Substitutions in a minibinder against a mycobacterial prephenate dehydratase

The surface that concerned us was made of a helix, a few neighboring strands and the loops between them, on the prephenate dehydratase domain from Mycobacterium sp. A helical minibinder of 74 residues covered it. All structures and binding outcomes here came from computed models of the complex, and none was measured.

The target sequence: RIAYLGPQGTFTESALLQMISGAMVPGGDADDTAVTPVPTDSTPAGLEAVRSGAADYACVPIENSIEGSVLPTLDSLAVGAPLQIFAELTLAVSFSIVVRPDHDGDVGTVAAFPVAAAQVRRWLAEHLPAAQLVPAHSNAAAAADVAGGRADAGISTALAAERYGLRSLAAGVVDEPNARTRFVLVGR

The starting binder: SLRKDARSNAQRIWAEVPELGADEKVLEEFKAEEEAIFGGKPEYEAMGIEDLNAVIALLQKQSKLKAEFEEENQ

Folding the sequences together gives this model.
Amino acid sequence: RIAYLGPQGTFTESALLQMISGAMVPGGDADDTAVTPVPTDSTPAGLEAVRSGAADYACVPIENSIEGSVLPTLDSLAVGAPLQIFAELTLAVSFSIVVRPDHDGDVGTVAAFPVAAAQVRRWLAEHLPAAQLVPAHSNAAAAADVAGGRADAGISTALAAERYGLRSLAAGVVDEPNARTRFVLVGR
Amino acid sequence: SLRKDARSNAQRIWAEVPELGADEKVLEEFKAEEEAIFGGKPEYEAMGIEDLNAVIALLQKQSKLKAEFEEENQ
Repeated sequence: RIAYLGPQGTFTESALLQMISGAMVPGGDADDTAVTPVPTDSTPAGLEAVRSGAADYACVPIENSIEGSVLPTLDSLAVGAPLQIFAELTLAVSFSIVVRPDHDGDVGTVAAFPVAAAQVRRWLAEHLPAAQLVPAHSNAAAAADVAGGRADAGISTALAAERYGLRSLAAGVVDEPNARTRFVLVGR
Repeated sequence: SLRKDARSNAQRIWAEVPELGADEKVLEEFKAEEEAIFGGKPEYEAMGIEDLNAVIALLQKQSKLKAEFEEENQ
């Protein structure tokens, strides 16, 4: 069992899935039948699941090239029962601007997690200057809002677009092309 | 940077332990351990898994000792 931060369709889940397929999880194999991803609401919850034995590992972000260290991760690792890092993987940060497959016409609303919106602000100003941002709780929630008809478009991920059956209006969108997030696999 | 932030975290935790009455020999051991992990390396140098685990171990050791001193002073 592997805990990870966030709902399904986040960059953290993408990092975990790539770790699994690359056989980076100790005691597992590239076949995901032996590994069960479990979403958690926070990094402390994921790490506590490892400490309590409810999960064997947790996948959490530790560093972002734009914002720097993920301080909640460092703080959580500093206290409590001892944990260690077994693997790492770095993902390029890029977003997909997603719409429903049958969407035709203008984009009046864009669902976005505020942090994601800030990272594609220039793209939005250039391509969708009249659209209204509608806040979402995550990149995955933004995709769900589009699928549910609550927004015309969303700033999300390729993984979330695939899961909700959405079409990418634009892919690989990021104002800073060198943005990276480093994830670590933590266990006892 | 992660290297800078990790060193600052270790130094912050460490600064609190002397106030709790820690032995000078323990203080010298923590200082040597910090230097081994961070010394002679620029702040921009990336930390690999080995370095990260050494920092985590240091932070855990410092936090545990701090907690033990706090319990004795209650």

At the outset, the binder's first helix met target E63, S69 and D75. Its third helix lay across target L77 and A78 and the strand from Q84 to E88, while a binder loop reached target R182. Each mutant was built on the incumbent, the best design so far, and compared with it.

1. For I49->Y/I56->L/L59->Y, the predicted binding verdict was neutral. In the third helix, Y49 traded target E88 for F86, L56 let go of target I85, and Y59 added contacts with target L74 and D75, including a hydrogen bond. The binder shifted, gaining hydrogen bonds to target E63 and N64 while its own D5 and N9 lost theirs. Gains and losses may have cancelled, and the starting design stayed.

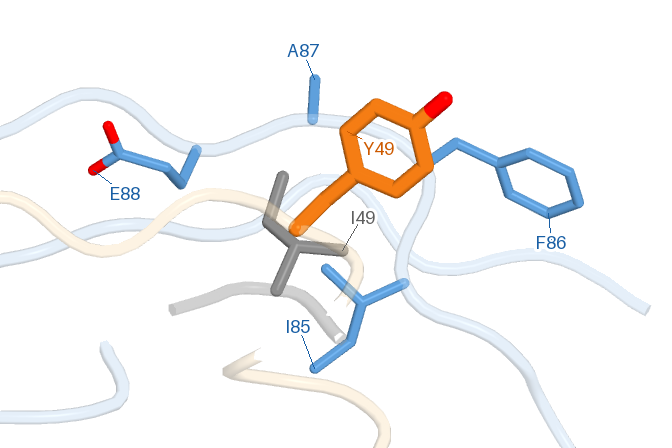
I49->Y is shown with the old side chain in gray, the new one in orange, and target I85, F86, A87 and E88 in blue. In every panel, a dashed line is a polar contact in that particular model; the text goes by what most predictions agree on, which may be fewer bonds.

2. On this prediction, N9->K/V26->E made binding no different. In the first helix, the hydrogen bond from N9 to target D75 became a salt bridge, while position 26, in the second helix, made no lasting contact either way. An exposed charge pair competes with water, which might explain the lack of benefit.

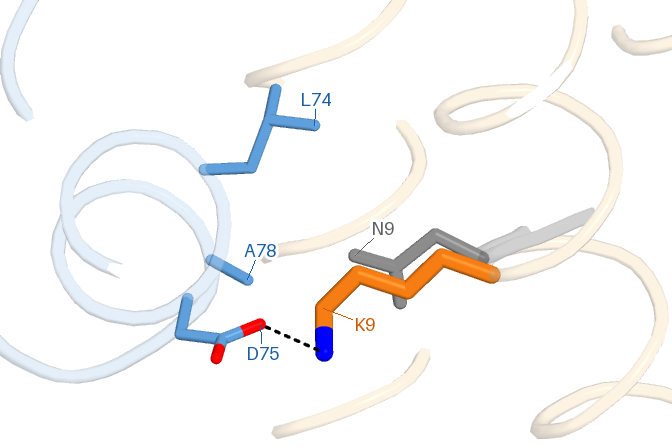
N9->K is shown beside target L74, D75 and A78.

3. Mutant I49->P, modelled against the target, showed essentially no change in affinity. Isoleucine had rested on target I85, A87 and E88, whereas proline kept only E88. Elsewhere, the first helix gained hydrogen bonds and the third lost some. Proline is nonpolar and often fits near the start of a helix, which may be why it was tolerated.

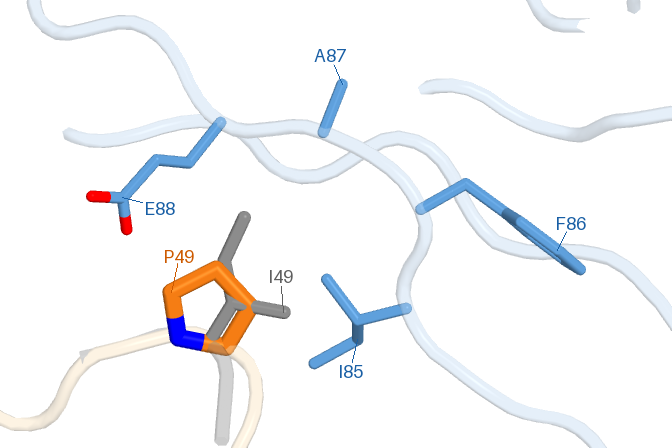
I49->P is shown against the target strand from I85 to E88.

4. With L59->W/E72->A introduced, predicted binding improved slightly. Leucine had touched only target A78, and the broader tryptophan also covered L74 and L77, although binder N9 lost its hydrogen bond to target D75. Position 72 had no stable contact before or after. Extra nonpolar packing was a plausible cause, but the substitutions came together, and both passed into the new incumbent.

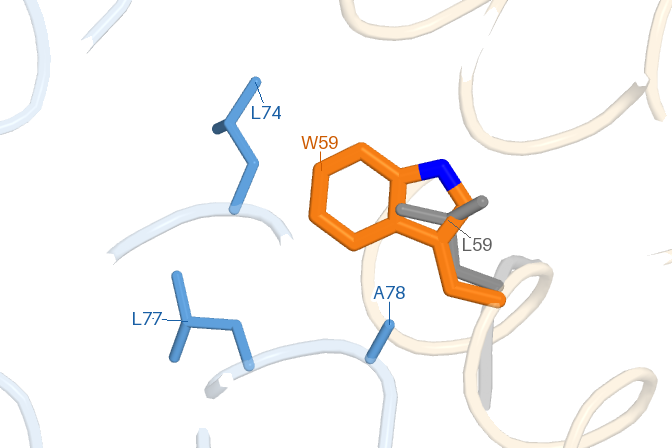
L59->W is shown with target L74, L77 and A78.

5. The binder was changed by D5->H/N9->F/M47->D, and what followed in the model was impaired binding. H5 lay against target S69, L71 and L74 but lacked aspartate's hydrogen bond to S69. F9 settled on target A78, and D47 kept the backbone hydrogen bond to target R182. Binder L2 lost its packing, and binder E45 came near the like charge of target E63. No single substitution could be blamed.

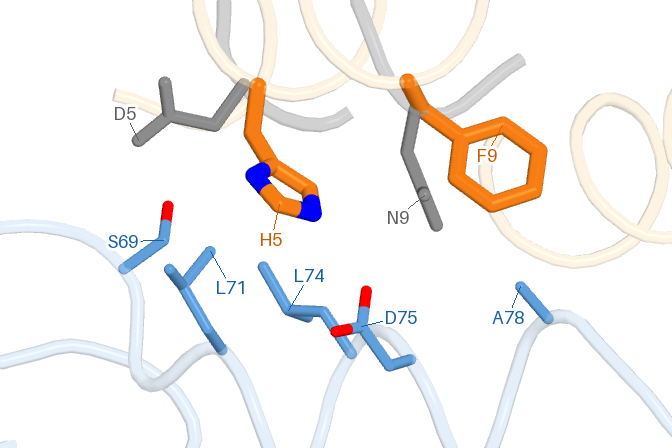
D5->H/N9->F is shown with target S69, L71, L74, D75 and A78.

6. The computed consequence of I49->S was greatly weakened binding. The mutant could not be placed reliably, so there were no new contacts to read. A small, polar serine presumably could not replace the nonpolar cover that isoleucine gave target I85, A87 and E88.

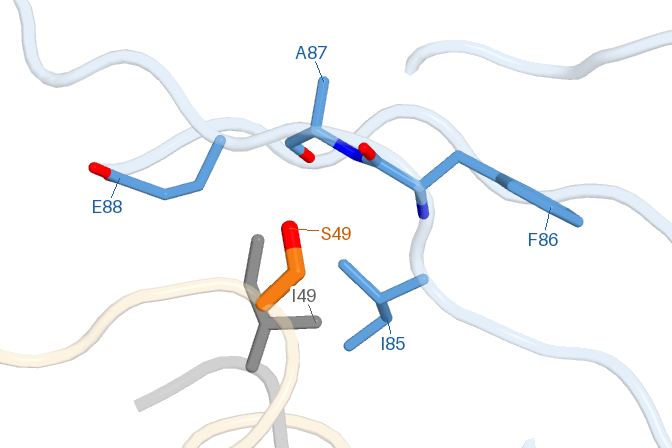
I49->S is shown near target I85, F86, A87 and E88.

7. For M47->D/I56->E, the predicted verdict was unfavorable, and the binder's placement was uncertain. M47 had bonded to target R182 through its backbone, and I56 had nestled against target L77 and I85. Burying a carboxylate between those hydrophobic side chains would probably be costly, though the loop substitution may also have contributed.

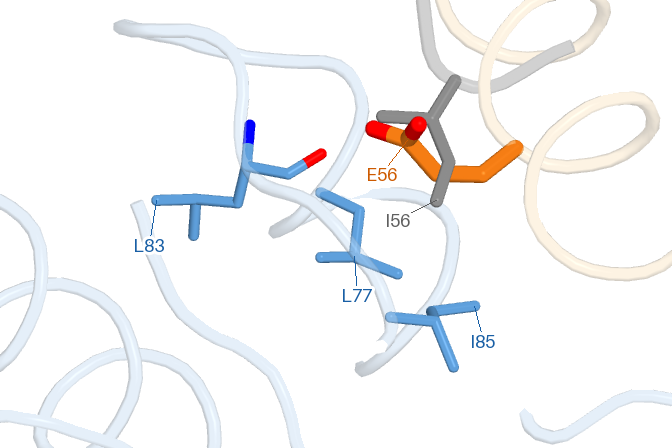
I56->E is shown with target L77, L83 and I85.

8. As predicted here, W59->T left binding much as it was. Threonine kept target A78 but gave up L74 and L77, while binder N9 gained a hydrogen bond to the backbone of target L74. The large ring therefore seemed dispensable, a reason for caution in crediting it with the earlier gain. The incumbent kept W59.

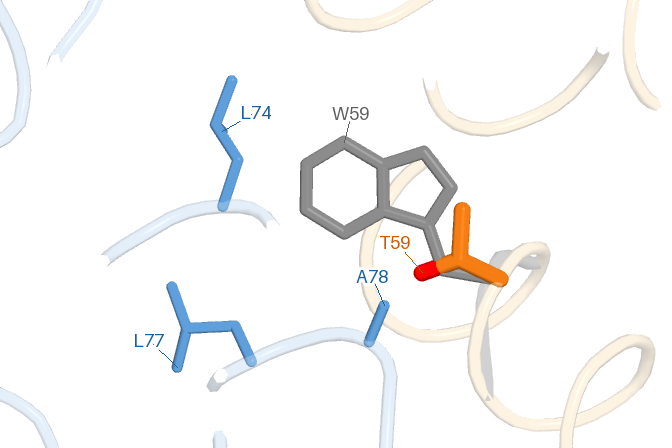
W59->T is shown beside target L74, L77 and A78.

9. Mutant M47->Y/I49->R showed a large loss in computed affinity. No dependable arrangement of the complex emerged. Putting a charge where isoleucine had covered target I85 and A87 was a likely cause, in keeping with the serine result, but the tyrosine's share remained unknown.

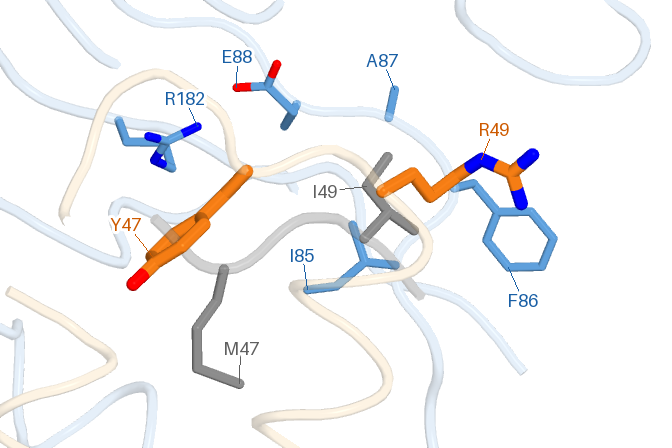
M47->Y/I49->R is shown with target I85 through E88 and R182.

10. When L2->N was introduced, modelled binding stayed about the same. Leucine had leaned on target E63 and L74, whereas asparagine only grazed E63 and S69. Binder S1 formed new hydrogen bonds to both of the latter, perhaps making up for the lost packing.

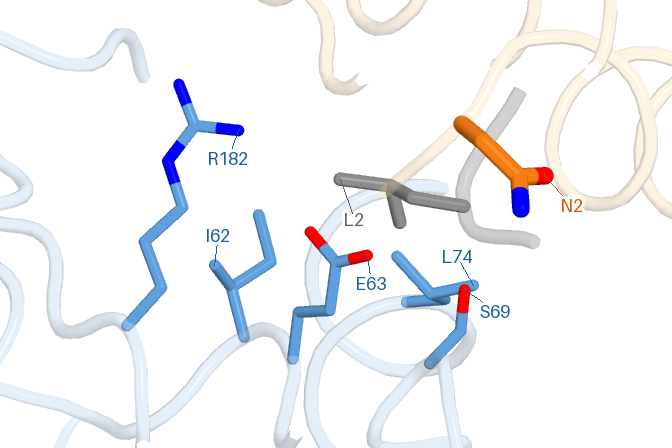
L2->N is shown among target I62, E63, S69, L74 and R182.

11. The binder received N9->L/G48->T/V55->A, and what followed was enhanced binding in the prediction. N9 had only brushed the target helix, but L9 sat against target L74, and binder D5 gained contact with target L71. Loop position 48 still skimmed target R182, and position 55 had no regular partner. Pairing leucine with leucine may have helped, though it was never tested alone. All three substitutions entered the incumbent.

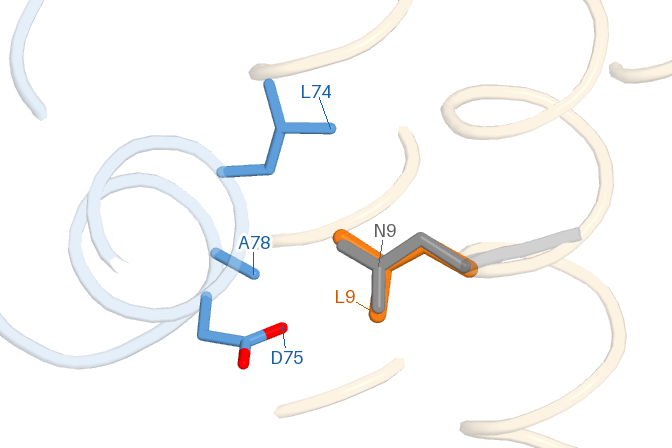
N9->L is shown with target L74, D75 and A78.

12. The expected consequence of I56->W/Q60->F was much weaker binding, with no trustworthy placement of the binder. I56 had fitted against target L77 and I85, and Q60 had hydrogen-bonded to the backbone of target L77 and V79. Tryptophan may have been too bulky, and a phenylalanine side chain cannot make those bonds. Either or both could have mattered.

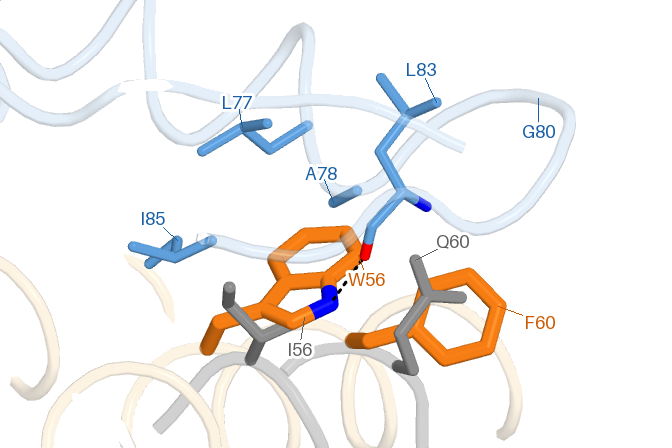
I56->W/Q60->F is shown near target L77, A78, G80, L83 and I85, with the old binder laid onto the new pose.

13. For A46->E/Q60->N, the computed verdict was neutral. Where the loop alanine had made no consistent contact, E46 formed a salt bridge with target R182 but also approached target E88, so attraction and repulsion may have balanced. The shorter N60 kept the bond to target L77, lost V79 and touched P82.

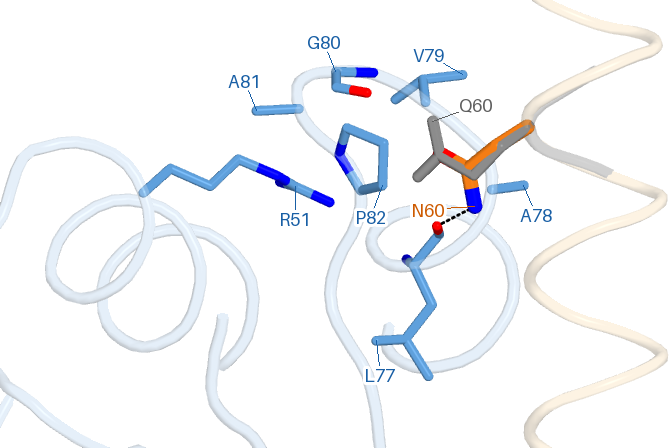
Q60->N is shown with target R51 and L77 through P82.

14. On this prediction, T48->S/Q60->N made no real difference to binding. S48, like threonine, scarcely reached target R182. This time N60 lost both backbone hydrogen bonds and rested on target P82, while binder S63 picked up target V79. Glutamine's bonds thus appeared not to be essential, though the incumbent retained Q60.

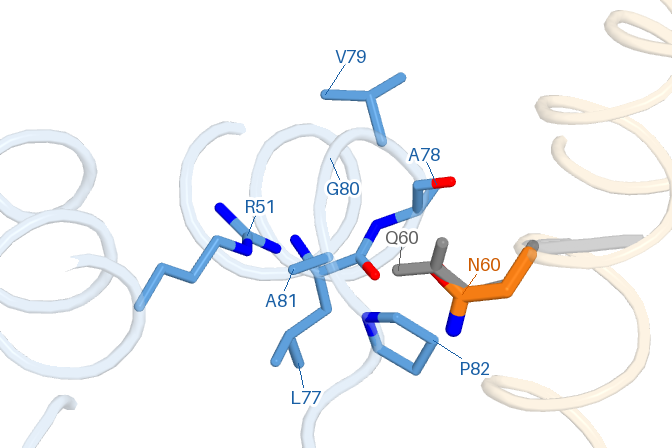
Q60->N is shown beside target L77, V79, P82 and their neighbors.

15. Mutant P18->A showed a slight gain in predicted affinity and became the incumbent. Neither residue made sustained contact with the target, so the contacts did not explain the result. Alanine may simply have suited the first helix better than proline did.

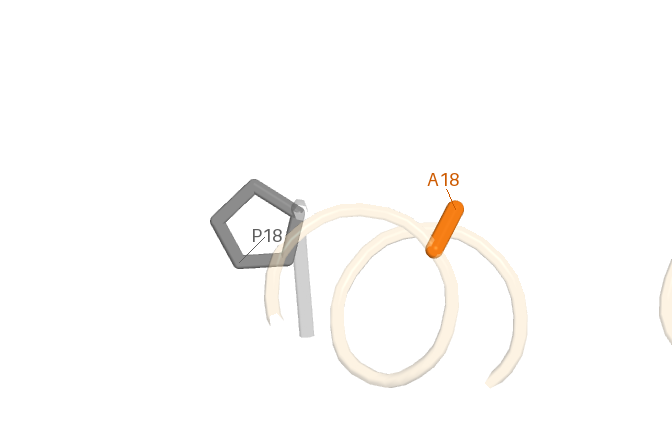
P18->A is shown with the old binder laid onto the new pose and no target residue near enough to draw.

16. With I13->L introduced, binding was expected to stay about the same. In the first helix, isoleucine's faint contact with target A78 disappeared, and binder S1 and L2 lost backbone hydrogen bonds to target S69. These contacts apparently counted for little, and the incumbent stood.

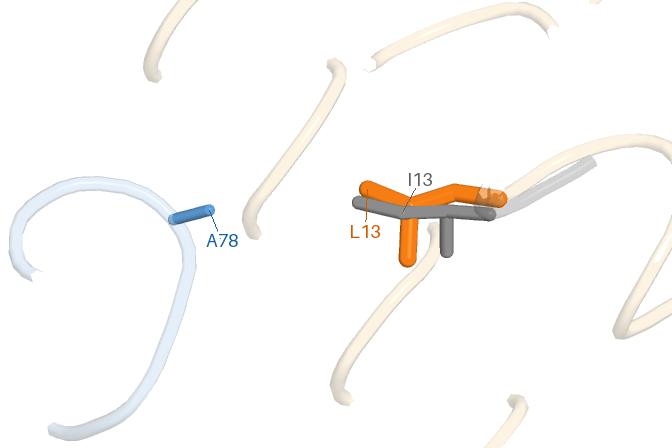
I13->L is shown beside target A78.

The best design overall was mutant 15, carrying N9->L/P18->A/G48->T/V55->A/L59->W/E72->A. Its predicted binding ranked far above that of the start, and its interface was modelled with moderate confidence.

Its sequence: SLRKDARSLAQRIWAEVAELGADEKVLEEFKAEEEAIFGGKPEYEAMTIEDLNAAIALWQKQSKLKAEFEEANQ

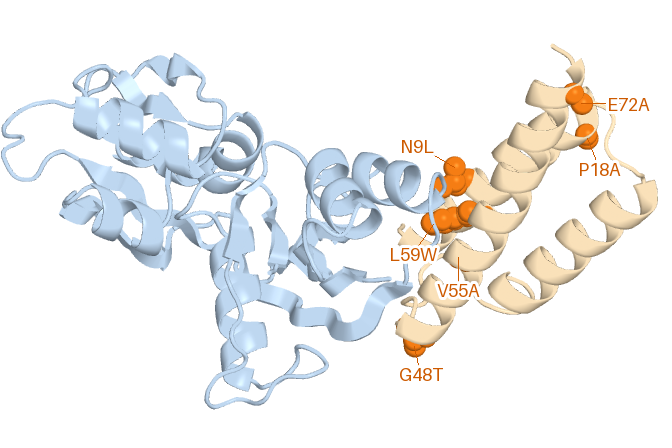
The final complex is shown with the target in pale blue, the binder in pale orange, and side chains that differ from the start as orange spheres.

So what did this target want from a binder? The predictions favored a nonpolar face on the third helix: I49 on target I85 and A87, L52 on target I62 and I85, and I56 on target L77 and I85. Beside them, N53 hydrogen-bonded to the backbone of target I85, although neither it nor L52 was varied. Position 49 tolerated proline and, alongside other substitutions, tyrosine. Position 56 appeared to suit a medium-sized aliphatic side chain.

Around that core, the favored design covered target L74 with L2, L9 and W59, paired R12 with target D75, and offered polar side chains at 5, 60 and 63 for hydrogen bonds. Binder positions 2, 59 and 60 each accepted a small polar replacement, and alanine was slightly preferred to proline at 18. Mutants that added salt bridges brought no net gain. The predictions argued most directly against serine at 49. On the evidence of combined substitutions only, they also argued against arginine there, charge or great bulk at 56, an aromatic ring at 60, aspartate or tyrosine at 47, and histidine at 5 with phenylalanine at 9.